Client: Which surface of the target, a bacterial dTTP/UTP pyrophosphatase, does this nanobody cover?

Target: MRPRLILASASPRRVALLRQLGLRFLIKPAQVAELTSSHLTPRELARFNAWRKAWAVAQAYPDALVLGADTVVCLGRKLFGKPSSLAQARRMLAQLQGRTHEVITGVCLVHLRERRHKTFAVSTRVTFRRLGPMQIRAYLQRVNPLDKAGAYAIQENGHEIIARIAGSFSNVVGLPLERLRQELAAWGIALPPKPRRSKATLTLPSSTTDRLAAPTREAGRRQKTLAKRFSRTSS

Starting nanobody: QWQLVESGGGLVQAGGSLRLSCTASGFIISNYIMGWYRQTAGNEREWVAFIHVLGHTLYADSVKGRFTISRDNAKNTVYLQMNSLKPEDTAVYYCAAESEATLKWSWGQGTPVTVSS

This is the structural model for those sequences.
């Protein structure tokens, strides 16, 4: 019997991303306050918060594999959390515009009864377009910044603000699926193969009888198409 | 009234070992995430290790495999076993406690460690 998989996050983006791997899982949000202390580097903070979330949930579910995650947006050591107001959102985007920042996701996998755990972090570099105050205000009229670290979401009008990325697109959204596939396989979680009628290995697709394992191919295509646009070098 | 007192620092040759201790008063360490940090002159404190209330540990990459954080709840004491010491490990080592209710760190006064080649 494979262990039950639990996502220790309420994030709709992380739920959608984990479903793209074709996995069945329960959602049990962690009830821990996220630390924002300045004594950790951004990578250490992401790992620490992921670790805290996973272990808090694992205590209640010792026979499950629990996945905790935390995503930080940073420029050097400066962290960009969720803005408390539109004014703060404008200030954050003004600091990020025209620069390359990092999005770092910490991930912790833990099975309490088996005494197995792993914590890691993945970084993606994100380069913003040069943006003036009017472009920033226009973006913020279309995208609600208040629930988003760094006041932006790459999957919501990202082409208006982002020139390119280097690294995992899904990591910027909320989970580094490329690395996560490898790590889950090492835990004995078999990832289903996707149906391949098309030669493009488009994440199109899925048939159809595996309702829980085959999320929408349009979601996969939209994500890949967006990643292609932002992966191209443009100056 | 929270107080953390580190001890066990000193001079050691490269490749050697030391065990640091941190005794707490005013609170029960098993209710908090405990950690070790270190600092060289002119630099920011650098994180070394955490121990969770459930006993699970997390380490900085620079010390993983060489250092072990542990605790003895009966003595209200956290330890850092430092093996295979390098000159780069020379620092003042600080014990820390994280309060989840206040999201603040309480710090000890530090214990100096010098690793000579």
């Amino acid at each position: 019997m494979r262990p039950r998989l639990i996502l220790a996050s309420a994030s709709p983006r992380r739920v959608a991303l984990l479903r793209q791997l074709g996995l069945r899982f329960l959602i049990k949000p962690a009830q821990v306050a996220e630390l924002t202390s300045s004594h950790l580097t951004p990578r250490e903070l992401a790992r620490f918060n992921a670790w805290r979330k996973a272990w808090a949930v694992a205590q209640a579910y010792p026979d499950a594999l629990v996945l905790g995650a935390d995503t930080v947006v940073c420029l050097g050591r400066k962290l960009f959390g969720k803005p408390s107001s539109l004014a703060q959102a404008r200030r954050m985007l003004a600091q990020l515009q025209g620069r390359t920042h990092e999005v770092i996701t910490g991930v912790c996998l833990v099975h309490l009864r088996e005494r197995r755990h792993k914590t890691f972090a993945v970084s993606t570099r994100v380069t913003f377009r040069r943006l003036g105050p009017m472009q920033i205000r226009a973006y913020l009229q279309r995208v609600n910044p208040l629930d988003k670290a760094g006041a932006y979401a790459i999957q919501e009008n990202g082409h208006e603000i982002i020139a390119r990325i280097a690294g995992s697109f899904s990591n910027v959204v909320g989970l580094p699926l490329e690395r996560l596939r490898q790590e889950l396989a090492a835990w004995g979680i078999a990832l289903p193969p996707k149906p391949r009628r098309s030669k493009a290995t488009l994440t199109l697709p899925s048939s159809t009888t595996d309702r829980l394992a085959a999320p929408t191919r349009e979601a996969g295509r939209r994500q890949k198409t967006l990643a292609k646009r932002f992966s191209r070098t443009s100056s | 009234q929270w107080q953390l007192v580190e001890s066990g620092g000193g001079l050691v040759q490269a490749g050697g070992s030391l065990r640091l201790s941190c005794t707490a008063s005013g609170f029960i360490i098993s209710n908090y995430i405990m950690g070790w940090y270190r600092q060289t002159a002119g630099n920011e404190r650098e994180w070394v290790a955490f121990i969770h209330v459930l006993g699970h540990t997390l380490y900085a990459d620079s010390v993983k495999g060489r250092f072990t954080i542990s605790r003895d709840n009966a003595k209200n004491t956290v330890y850092l076993q430092m093996n295979s010491l390098k000159p780069e490990d020379t620092a003042v080592y600080y014990c820390a406690a994280e309060s989840e209710a206040t999201l603040k760190w309480s710090w000890g006064q530090g214990t100096p460690v010098t690793v000579s080649s």

Consultant: It covers a helix bearing the target's Phe48, Trp51, Arg52 and Trp55, plus a neighbouring loop and strand. The structures and binding effects we discuss are all computed, not measured. Numbering is sequential along each chain rather than following an antibody scheme. Each step modifies the parent, meaning the best design so far.

Client: The first replacement is threonine 57 to leucine, in CDR2. The threonine only grazes the target's Trp51 and His117. Is this variant a poorer binder than the parent?

Consultant: Yes, it is predicted to be far poorer. No reliable bound structure emerges, and such marginal contacts don't explain the loss.

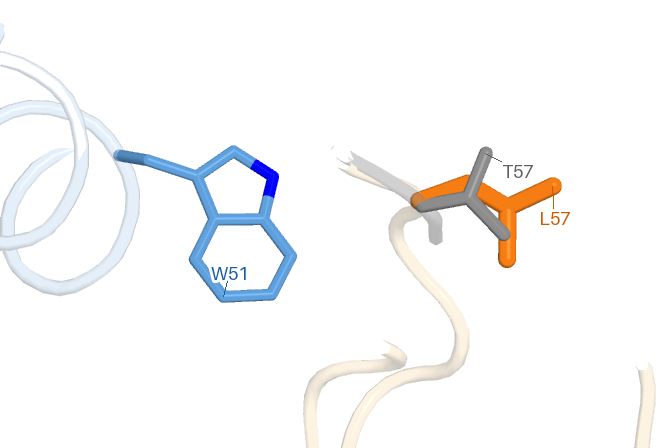
Threonine 57 to leucine, laid onto the parent's pose, with the old side chain gray, the new one orange and target Trp51 blue. Here and below, any dashes link polar atoms that lie close in one sampled model; the text counts only contacts that most of the models share.

Client: CDR2's Phe50 rests against the target's Leu40, Phe48 and Trp51. Might phenylalanine 50 to tyrosine be expected to bind more poorly?

Consultant: Yes, much poorer binding is expected, with no dependable pose. The added hydroxyl probably suits this greasy cluster badly.

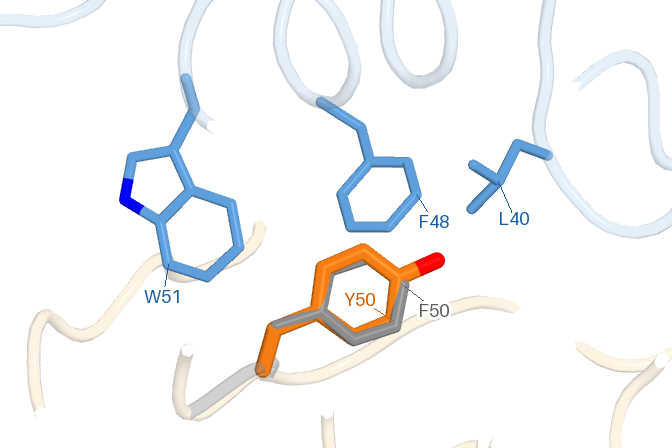
Phenylalanine 50 to tyrosine, overlaid on the parent's pose, with target Leu40, Phe48 and Trp51.

Client: In CDR2, Leu54 touches the target's Gln59, and Leu58 its Arg47, Trp51 and Thr119. Does leucine 54 to glutamate with leucine 58 to glycine improve or worsen binding?

Consultant: It greatly worsens predicted binding, leaving the placement uncertain. Either replacement could cost hydrophobic contact, so neither takes the blame alone.

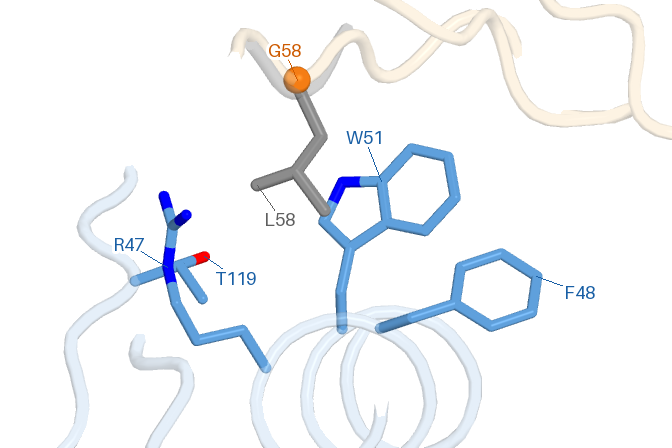
Leucine 58 to glycine, overlaid on the parent's pose, with target Arg47, Phe48, Trp51 and Thr119.

Client: CDR1's Ile33 meets the target's Phe48, Trp51 and Arg52. Does isoleucine 33 to valine make a weaker or stronger partner?

Consultant: Weaker, by prediction. The new contacts are uncertain, but valine, one carbon smaller, may fill the space less well.

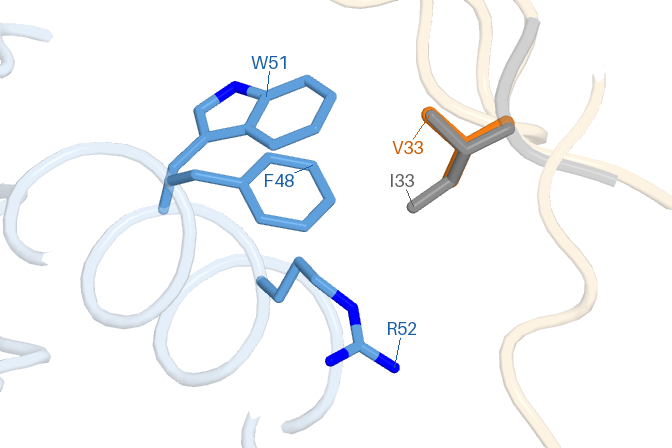
Isoleucine 33 to valine, beside target Phe48, Trp51 and Arg52.

Client: CDR2's His52 contacts the target's Trp51 and Trp55, and His56 also reaches Trp55. Does histidine 52 to tryptophan with histidine 56 to tyrosine leave binding intact?

Consultant: No, the pair severely impairs modelled binding and yields no trustworthy pose. Crowding is plausible, though this step cannot separate the two replacements.

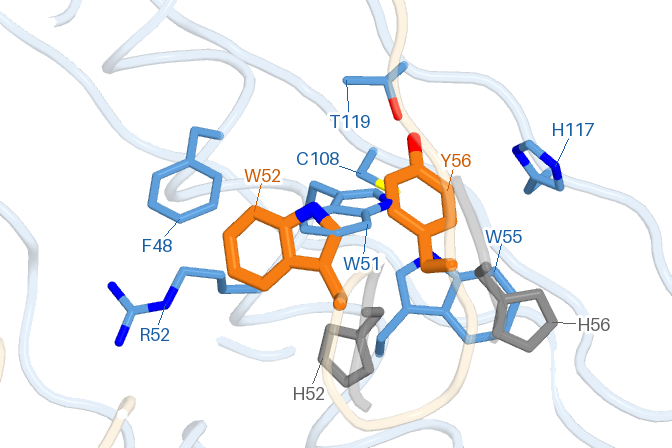
Histidine 52 to tryptophan and histidine 56 to tyrosine, overlaid on the parent's pose, near target Trp51, Trp55 and His117.

Client: Take phenylalanine 50 to arginine, replacing the ring against the target's Leu40, Phe48 and Trp51. Is that a poorer binder?

Consultant: Yes, far poorer in the prediction, with no settled placement. Burying a charge among hydrophobic side chains is probably costly.

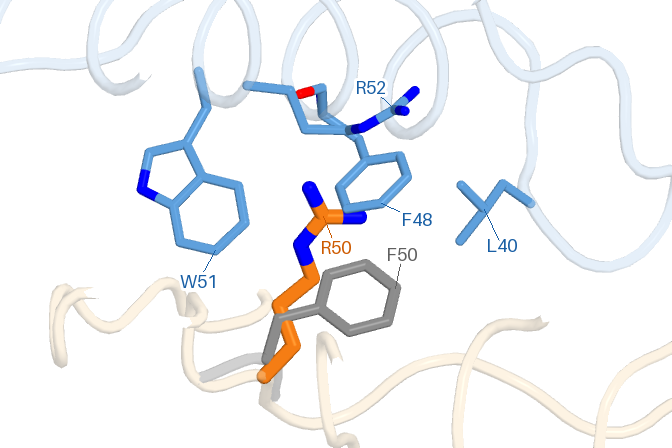
Phenylalanine 50 to arginine, overlaid on the parent's pose, with target Leu40, Phe48 and Trp51.

Client: Phenylalanine 50 to isoleucine alters that same contact, and comes with leucine 103 to arginine, where CDR3 touches the target's Ala33 and Leu35. Should we expect poorer binding?

Consultant: Yes, far poorer binding is expected, and the pose is doubtful. Losing the ring, adding the charge, or both could be responsible.

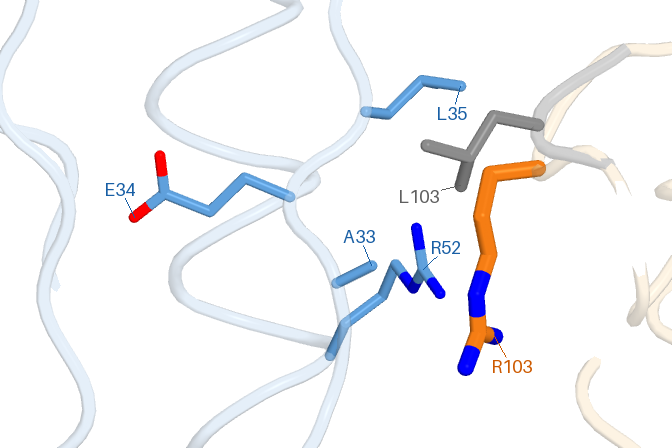
Leucine 103 to arginine, near target Ala33, Glu34, Leu35 and Arg52.

Client: In CDR3, Glu98 brushes the target's Arg52, while Leu103 lies on its Ala33 and Leu35. Does glutamate 98 to glutamine with leucine 103 to tryptophan improve or worsen binding?

Consultant: Neither; the prediction looks neutral, so the parent stays. Trp103 keeps the same partners, Gln98 skims target Leu35, and the binder's Tyr59 gains a backbone hydrogen bond to target Arg47. Position 103 seems to have room for bulk.

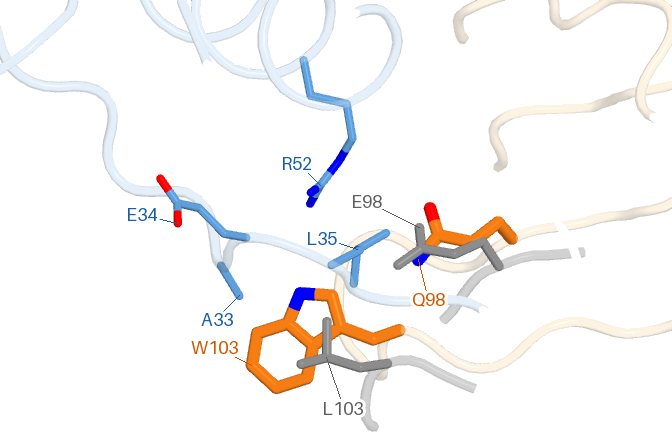
Glutamate 98 to glutamine and leucine 103 to tryptophan, near target Ala33, Leu35 and Arg52.

Client: What about leucine 54 to serine, at the contact with the target's Gln59? A weaker or stronger partner?

Consultant: Much weaker, as computed, with no convincing pose. Small, polar serine may lose packing that leucine supplies.

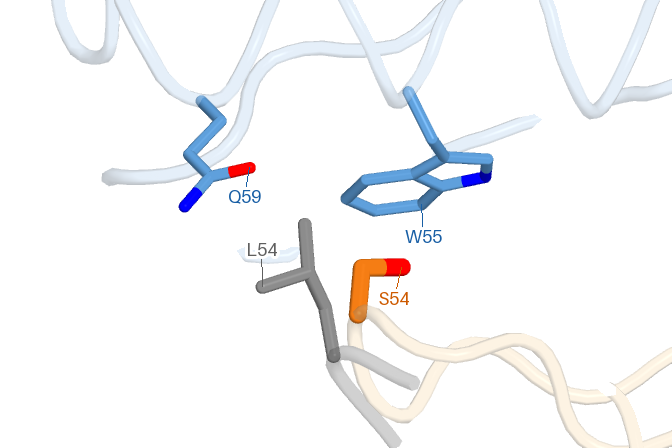
Leucine 54 to serine, overlaid on the parent's pose, with target Trp55 and Gln59.

Client: CDR3's Glu100 lies against the target's Arg52 and forms a salt bridge with it. Does glutamate 100 to aspartate leave binding intact?

Consultant: Yes, predicted binding is essentially untouched, and the parent is kept. Asp100 loses the packing but holds the bridge, suggesting that charge matters more than length. The Tyr59 backbone bond to target Arg47 appears here too.

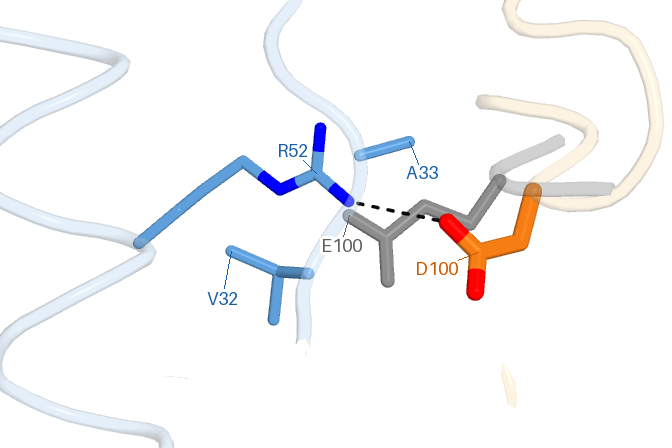
Glutamate 100 to aspartate, beside target Val32, Ala33 and Arg52.

Client: Histidine 52 to asparagine removes a ring touching the target's Trp51 and Trp55. Is that variant a poorer binder?

Consultant: No, it is predicted to be better, and becomes the parent. Asn52 keeps only the Trp51 contact, while the binder's Leu58 reaches target Phe48 and Tyr59 makes its backbone bond to Arg47. A smaller residue may let CDR2 settle more snugly.

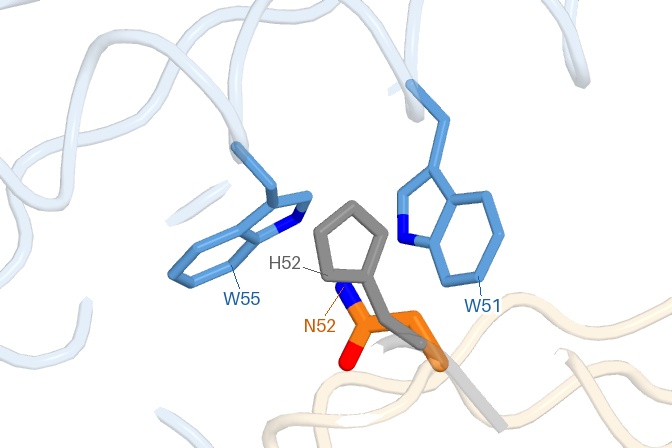
Histidine 52 to asparagine, beside target Trp51 and Trp55.

Client: Leu58 now nestles among the target's Arg47, Phe48, Trp51 and Thr119. Might leucine 58 to tyrosine bind more poorly?

Consultant: Yes, much poorer binding is expected, without a credible pose. The ring is probably too large for that hollow.

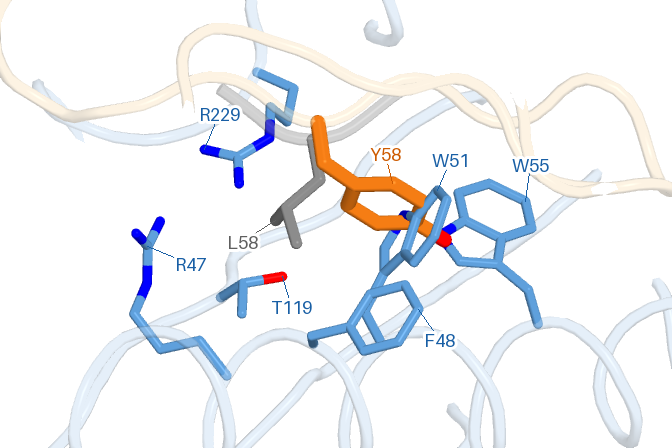
Leucine 58 to tyrosine, overlaid on the parent's pose, with target Arg47, Phe48, Trp51 and Thr119.

Client: Can you tell me whether leucine 58 to proline, in that same hollow, improves or worsens binding?

Consultant: It sharply worsens computed binding, and the contacts are unresolved. Proline lacks leucine's reach and may distort the backbone.

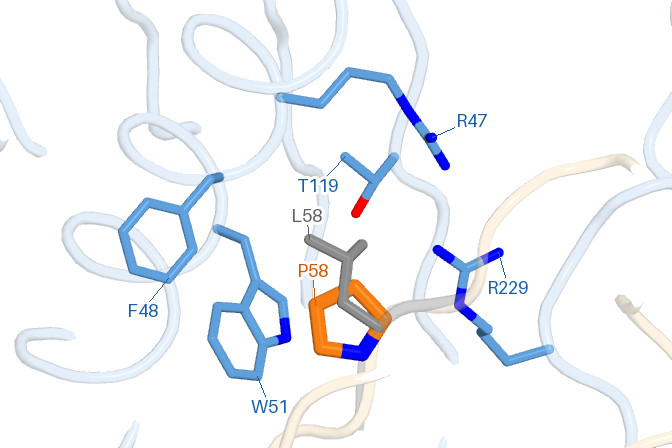
Leucine 58 to proline, overlaid on the parent's pose, with target Arg47, Phe48, Trp51 and Thr119.

Client: And leucine 58 to arginine, among the same neighbours: weaker or stronger?

Consultant: Far weaker, the prediction says, again with no firm placement. Positive charge beside target Arg47 may hurt, but the varied losses here suggest a need for leucine's particular size and hydrophobicity.

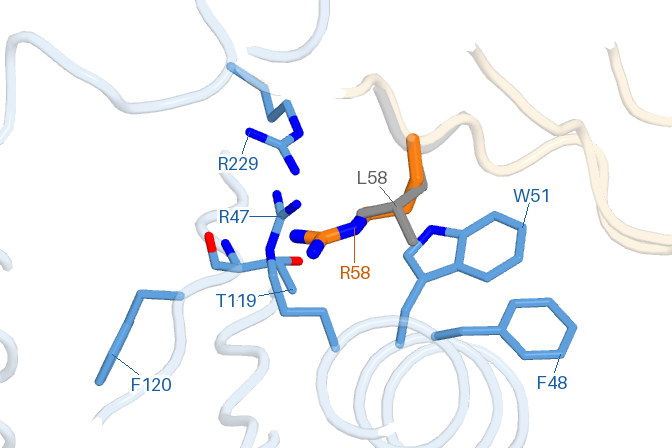
Leucine 58 to arginine, overlaid on the parent's pose, with target Arg47, Phe48, Trp51 and Thr119.

Client: His56 leans on the target's Trp55. Does histidine 56 to tyrosine, by itself, leave binding intact?

Consultant: Yes, and it improves predicted binding, so it joins Asn52 in the parent. Tyr56 contacts the target's Trp55, Arg115 and His117 and hydrogen bonds to Arg115, probably thanks to its longer reach. Elsewhere, binder Arg45 meets target His39, while the binder's Tyr37, Glu44 and Glu98 lose contact with target Leu40, Arg77 and Leu35, respectively. This points to Trp52 as the likely trouble in the earlier pair, although the parent differs.

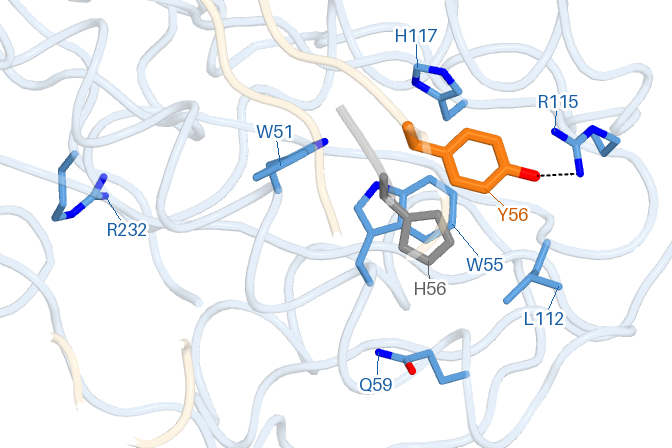
Histidine 56 to tyrosine, near target Trp55, Leu112, Arg115 and His117.

Client: Now glutamate 98 to phenylalanine with tryptophan 105 to phenylalanine, both in CDR3. In this parent, Glu98 hardly reaches the target's Phe48, and Trp105 has no consistent partner. Is the variant a poorer binder?

Consultant: No, it is predicted to be far better, and both replacements are kept. Phe98 sits against the target's Leu35, Phe48 and Arg52, and Phe105 against its Leu35 and His39. Binder Tyr37 hydrogen bonds to the His39 backbone, while Arg45 loses its contact. The binder's Glu44 and Glu100 regain salt bridges with target Arg77 and Arg52. Fuller hydrophobic coverage is the likely reason, with credit going to the pair.

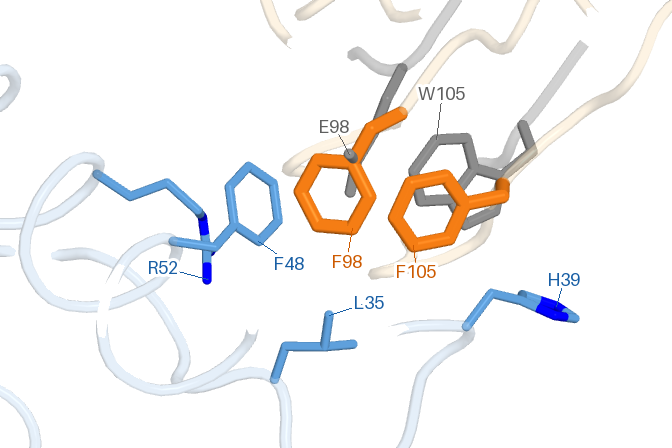
Glutamate 98 to phenylalanine and tryptophan 105 to phenylalanine, with target Leu35, His39, Phe48 and Arg52.

Client: Which design is best overall?

Consultant: The one carrying Asn52, Tyr56, Phe98 and Phe105. It has a confidently modelled interface and is predicted to bind far better than the start.

Its sequence: QWQLVESGGGLVQAGGSLRLSCTASGFIISNYIMGWYRQTAGNEREWVAFINVLGYTLYADSVKGRFTISRDNAKNTVYLQMNSLKPEDTAVYYCAAFSEATLKFSWGQGTPVTVSS

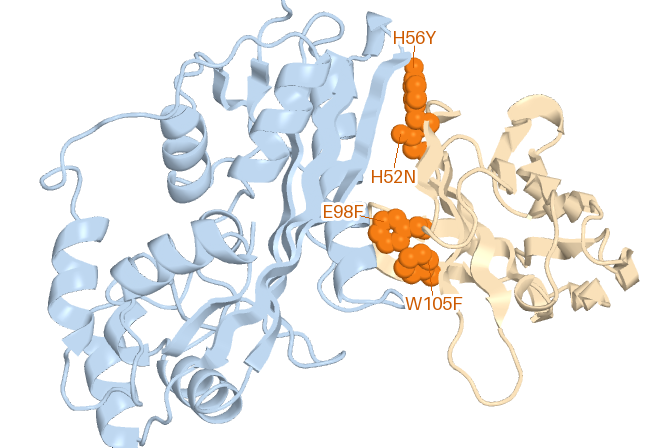
The final complex, with the target pale blue, the binder pale orange and side chains that differ from the start as orange spheres.

Client: So what does this target want from a binder?

Consultant: The predictions favor closely fitted hydrophobic side chains around the target's Phe48 and Trp51, supplied by the binder's Ile33, Phe50 and Leu58. Nearby, they favor compact asparagine at 52, leucine at 54, and tyrosine at 56 reaching across target Trp55 toward His117. In CDR3, they favor phenylalanines at 98 and 105 together, covering target Leu35.

Around that core, framework Tyr37, Trp47 and Trp107 cover the target's His39 and Leu40, and the binder's acidic Glu44, Asp61 and Glu100 pair with target Arg77, Arg43 and Arg52. Of these, only position 100 is varied, and aspartate serves about equally there.

The predictions argue against shrinking 33, putting serine at 54 or leucine at 57, adding a hydroxyl or positive charge at 50, and placing tyrosine, proline or arginine at 58. Tryptophan at 52 is probably best avoided too.